Designing a minibinder against a bacterial metal-binding protein

The target is a bacterial metal-binding protein, or possibly one domain of it. Its sequence is: MKGVDVYCKEVLELGADGAKVVDPHSVITAEWVRMKCQFGCPGFGTSRCCPPHSPAPDLTRKVVDSYQKAILVHRRLPKGEKAKAFNETIVKLEIKLFLDGYYKAWSMGSGPCRLCKECDLTTPCKHGLEARPSMEACGMDVFKTARDNGFPIEVVRTREDERNIFGLILVE

The starting design is a 71-residue minibinder: GEKDEFVRIFLASEDLKGEYSEKQLDAAFKYFMLHRKNISEKLSRMSFEEAAKYMVKNHPSQLKLVVELAQ

Modelled complex:
């Protein structure tokens, strides 16, 4: 099997702007993240990838801590661009890891799921192997996690003309 | 064998029919088998043919991503 750091180079080739191998214990989970979503986000409850259907922070903590290595991925999105292409890149890296022998590989992207026009919560998900929640929907403090892992301050703050988004791939 | 049967089912799908290299078909088969063997109890309890048809019917977009990666 390739070393996990090799996949950082590969995700950059797939279109990411930054990638780092991180210790899963460095990922910050917090109940306040879920609270802000429940009472501040019009998308709450509207899809399988959003709270309350996404993992709660305490489940996320248990999942993340069961891994030894993860890859934190960064993309600078121009104003108006959706995260769909970035989320495809994240899923493609998960598939590559899975086929290379990392069978527990599992990823989280950015923003709401956009695989369907409207999520039908009454039937099994038609995209269950592709659909992934965002890091924030899983109860992660994304910018603090990125800052703590050495991403520079200019990419871990809100900007008017662009968005800096992150995804996480739990590897092994 | 099992790969030939999976490939026949894969290529028979309206969502997946097309021309693929052997490397791409190997990746799709490997992806299916790893899921059946290690991940999905549901697929592991089905016959091979039933599991392959289920995977192809319910997850064509994921299998397309798998073959795109293997190009």

The site spans a target helix bearing Glu88, Lys92, Glu94, Ile95, Phe98 and Leu99, and loops bearing Tyr103, His127, Leu129 and Glu130. Throughout, residues numbered 88 and above belong to the target, and lower numbers belong to the binder. Every structure and binding outcome here is computed, and none is measured.

Round 1. Consider L34A, which shortens a binder leucine in helix 2 that rests on target Phe98 and Leu99. Does it raise, lower, or preserve predicted binding?

Result: It lowers it. The variant cannot be placed on the target with confidence, so its contacts are unknown. The leucine probably provides hydrophobic contact that alanine is too short to make.

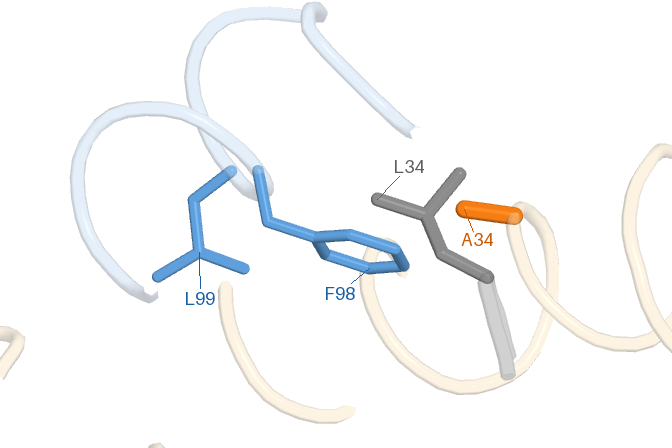
L34A beside target Phe98 and Leu99, with the old side chain gray, the new one orange and target residues blue. Throughout, dashed lines are the polar contacts of just the one model drawn; the description keeps to bonds found in a majority of the models.

Round 2. Binder His35, also in helix 2, touches target Phe98 and Leu129. Is H35Y a predicted improvement over the starting design?

Result: No, it's on par, and histidine stays. Tyrosine meets the same residues, suggesting that either ring suits this spot.

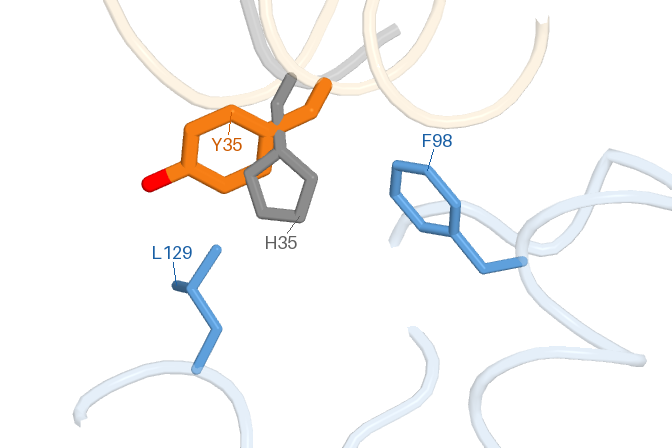
H35Y beside target Phe98 and Leu129.

Round 3. Further along helix 2, binder Ile39 lies against target Phe98 and Tyr103. Is the I39V variant predicted to be a stronger binder or a weaker one?

Result: Neither, and it is not kept. The smaller valine retains Phe98 but loses Tyr103, a contact that apparently contributes little.

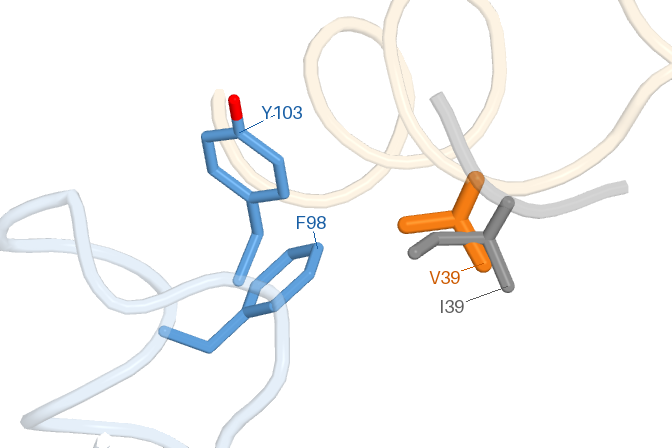
I39V beside target Phe98 and Tyr103.

Round 4. Binder Gln62, in helix 5, sits against target Ile95, Leu129 and Glu130 and hydrogen-bonds to the Leu129 backbone. Does Q62I weaken or strengthen predicted binding?

Result: It strengthens it greatly and is carried forward. Isoleucine keeps those neighbors without the hydrogen bond, while binder Tyr31 loses contact with Ile95. Burying a polar amide among hydrophobic side chains may cost more than the bond repays.

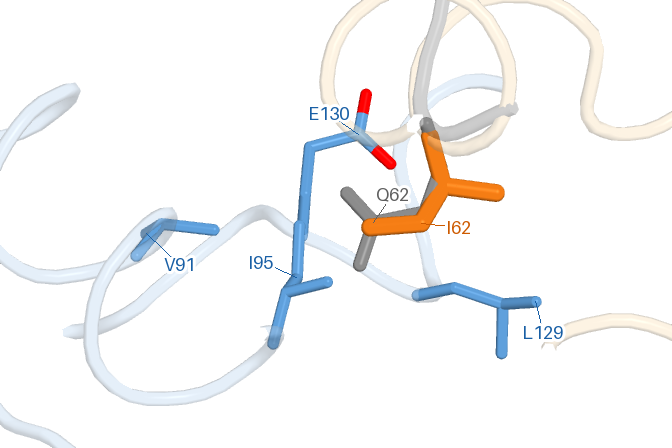
Q62I among target Val91, Ile95, Leu129 and Glu130.

Round 5. If I62A trims this new isoleucine where it meets target Ile95, Leu129 and Glu130, is the binder expected to hold on any differently?

Result: Not really, and Ile62 stays. Alanine only grazes those residues, and Tyr31 regains Ile95. This suggests that the previous gain owes more to removing glutamine than to filling space.

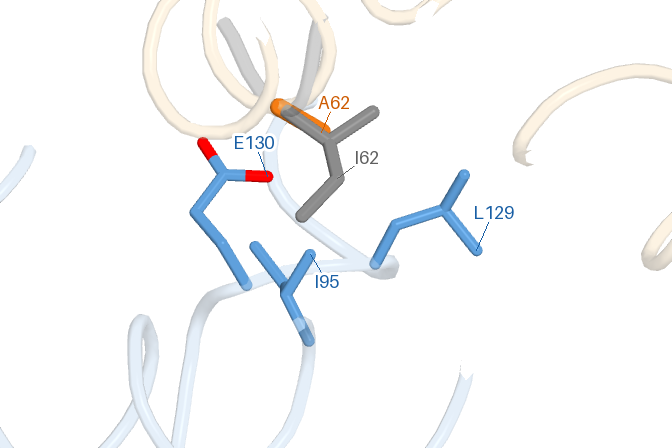
I62A among target Ile95, Leu129 and Glu130.

Round 6. If I62N instead puts an amide where isoleucine touches those same target residues, does predicted binding go down?

Result: Yes, it drops sharply. Asparagine touches only Leu129, hydrogen-bonding to its backbone. Binder Met55 loses Leu129, and binder Ser61 loses its hydrogen bonds to His127 and Glu130. A polar group here seems to unsettle the surrounding interface.

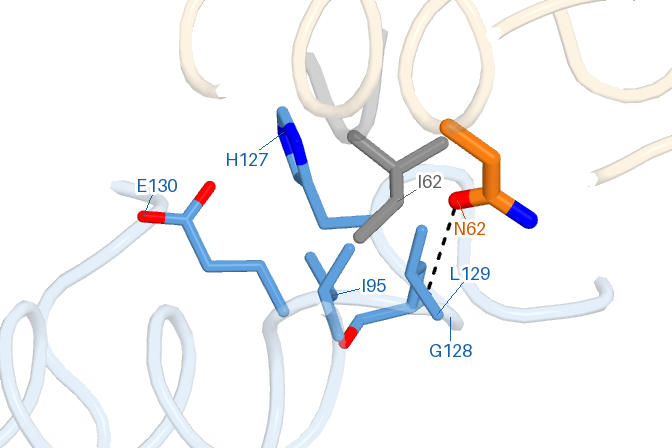
I62N near target Ile95, His127, Leu129 and Glu130.

Round 7. Consider H35W, which enlarges the binder ring touching target Phe98 and Leu129. Does it raise, lower, or preserve predicted binding?

Result: It lowers it. Tryptophan keeps only Leu129, while binder Ile39 loses Phe98 and Met55 loses Leu129. The double ring is probably too bulky to let its neighbors settle.

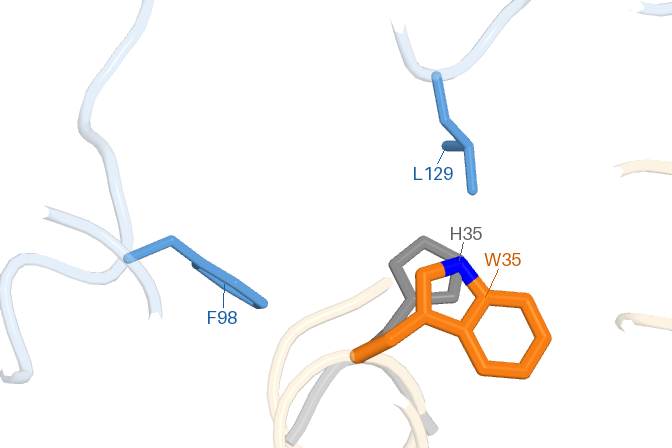
H35W beside target Phe98 and Leu129.

Round 8. In the best design so far, binder Ile39 touches only target Phe98. Is I39R a predicted improvement?

Result: Yes, an improvement, and it joins Q62I. Arginine keeps Phe98, forms a salt bridge with Glu94 and hydrogen-bonds to the backbones of Tyr103 and Ala105. Its long stem and charged tip can serve both hydrophobic and polar partners, which apparently outweighs repulsion from nearby target Arg132.

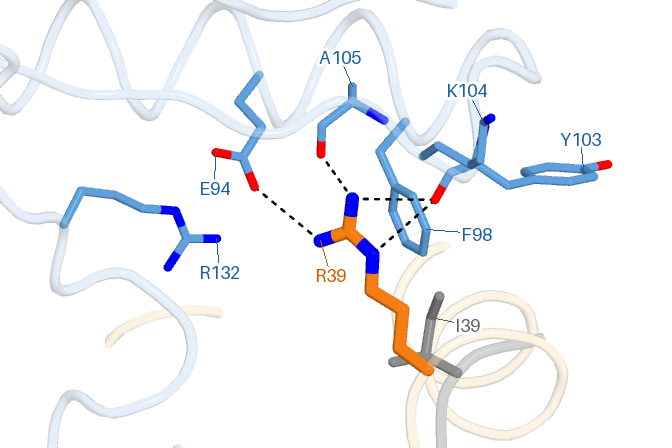
I39R among target Glu94, Phe98, Tyr103, Ala105 and Arg132.

Round 9. His59, in a binder loop, leans on target Leu129. Is the H59I variant predicted to bind more strongly or more weakly than the best design so far?

Result: More weakly. Isoleucine touches Leu129 and Lys126, and binder Ser61 gains a hydrogen bond to the Lys126 backbone. Met55 loses Leu129, which may matter, but the contacts do not clearly explain the decline.

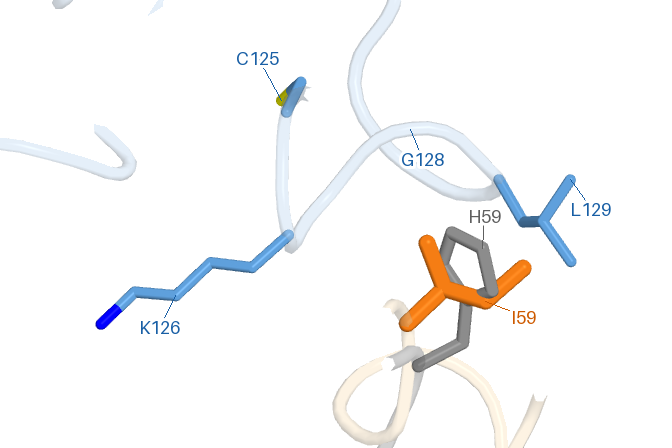
H59I near target Cys125, Lys126, Gly128 and Leu129.

Round 10. R39A+I62H replaces both the arginine bridging to target Glu94 and the isoleucine against Ile95, Leu129 and Glu130. Does it weaken or strengthen predicted binding?

Result: It weakens it greatly. Ala39 keeps only Phe98, while His62 retains isoleucine's neighbors and adds a hydrogen bond to Glu130. Losing arginine's bonds, burying a polar ring, or both could be responsible.

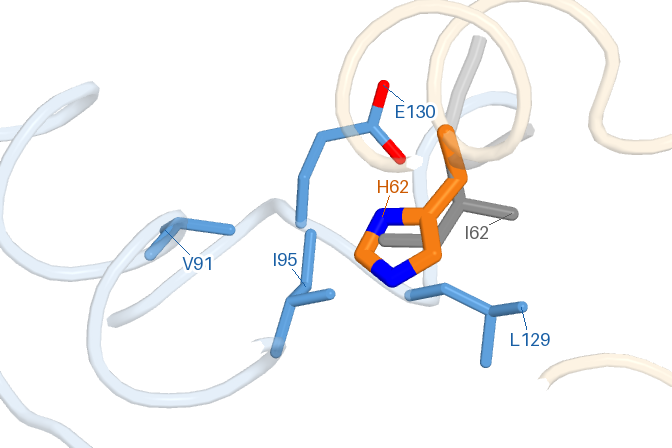
I62H among target Val91, Ile95, Leu129 and Glu130.

Round 11. R39E+I62M reverses the charge facing target Glu94 and replaces the isoleucine beside Ile95 with a flexible methionine. Is the binder expected to hold on any differently?

Result: Yes, its predicted hold is far weaker. Glu39 keeps only Phe98, which binder His35 no longer touches, and Met62 retains isoleucine's neighbors. A negative charge near Glu94 is a plausible cause, though methionine's share cannot be separated.

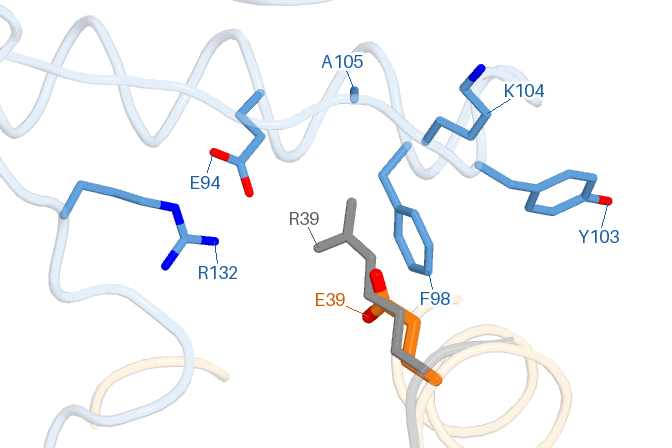
R39E among target Glu94, Phe98, Tyr103, Ala105 and Arg132.

Round 12. In binder helix 2, Ala27 just brushes target Leu99, and His35 touches Phe98 and Leu129. With A27L+H35Y, does predicted binding go down?

Result: No, it goes up, and both substitutions are kept. Leu27 settles against Leu99, and Tyr35 keeps histidine's partners. Added hydrophobic contact from leucine is a plausible reason, but H35Y's neutral result comes from an earlier design, so neither substitution can take sole credit.

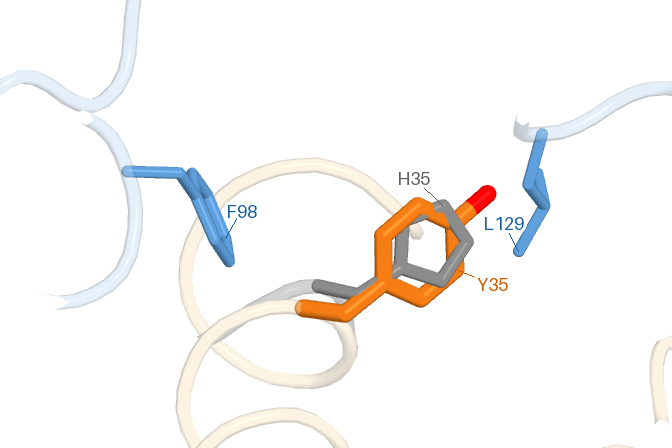
H35Y beside target Phe98 and Leu129.

Round 13. Consider I62E, which places a charge where isoleucine meets target Ile95, Leu129 and Glu130. Does it raise, lower, or preserve predicted binding?

Result: It lowers it greatly. Glutamate touches Ile95 and Leu129 and hydrogen-bonds to the Glu130 backbone, while binder Leu65 gains Val91 and Lys92. These contacts probably cannot offset burying an acidic group beside hydrophobic residues and another glutamate.

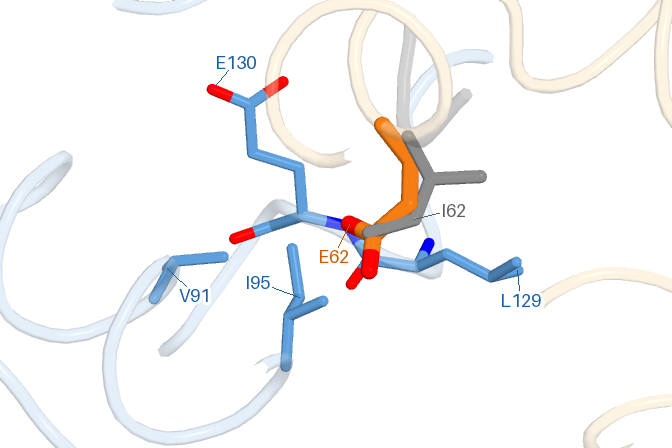
I62E among target Val91, Ile95, Leu129 and Glu130.

Round 14. In binder helix 5, Glu68 forms a salt bridge with target Lys92 near the like-charged Glu88, and Leu69 touches Lys92, Ile95 and Lys96. Is E68D+L69G a predicted improvement?

Result: No, it's a step backward. Neither new residue keeps a consistent target contact, and binder Leu27 and Leu34 lose Leu99 and Tyr103, respectively. Shorter reach at either position may be responsible, and glycine may also loosen the helix.

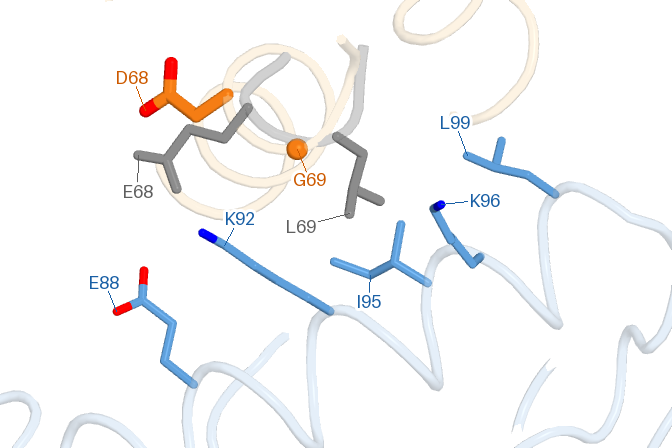
E68D+L69G near target Glu88, Lys92, Ile95, Lys96 and Leu99.

Round 15. Binder Tyr35 touches target Phe98 and Leu129, while Leu65, in helix 5, touches Glu88, Ile95 and Glu130. Is Y35M+L65V predicted to give a stronger binder or a weaker one?

Result: A weaker one. Met35 keeps tyrosine's partners, but Val65 reaches only Ile95. Binder Val66 loses Ile95, and Leu34 loses Tyr103. Looser packing around valine, loss of the aromatic ring, or both may explain the decline.

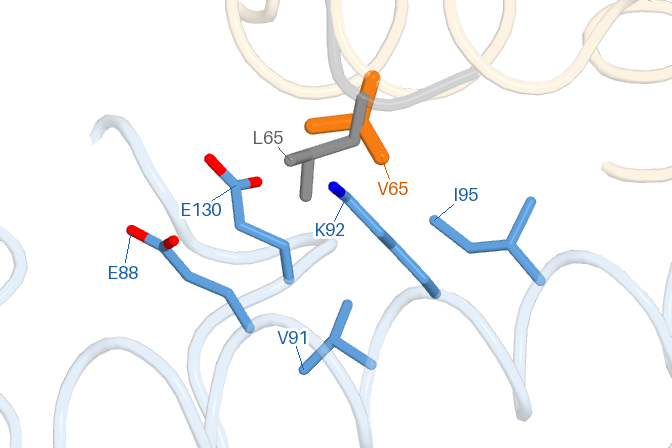
L65V near target Glu88, Val91, Lys92, Ile95 and Glu130.

The best design overall carries A27L+H35Y+I39R+Q62I. Its interface is confidently modelled, and it is predicted to bind far better than the starting design. Its sequence is: GEKDEFVRIFLASEDLKGEYSEKQLDLAFKYFMLYRKNRSEKLSRMSFEEAAKYMVKNHPSILKLVVELAQ

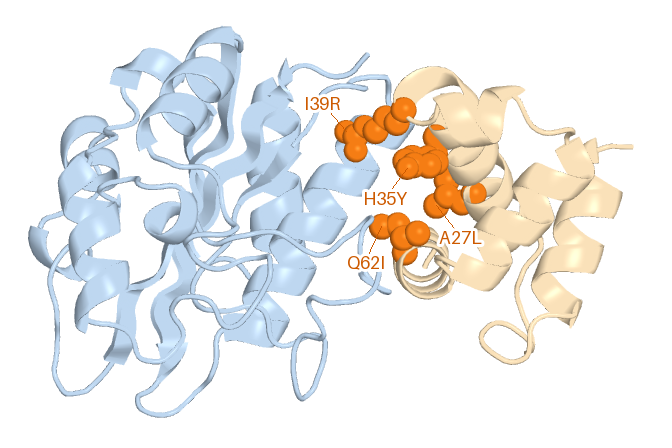
The final complex, with the target pale blue, the binder pale orange and side chains that differ from the start as orange spheres.

The predictions favor a binder that covers target Ile95, Phe98, Leu99 and Leu129 with nonpolar side chains from helices 2 and 5. On helix 2, that means leucine at 34 and a single ring at 35, with Leu27 and Tyr35 favored as a pair. Position 39 does best with arginine, which reaches target Glu94 and the nearby loop backbone. On helix 5, position 62 favors a compact nonpolar residue, either isoleucine or alanine. His59 is worth keeping, as are Leu65, Glu68 and Leu69, although the evidence for those three comes from paired substitutions.

The predictions disfavor alanine at 34, tryptophan at 35, isoleucine at 59 and, above all, polar or acidic side chains at 62, even when they form a hydrogen bond to the target.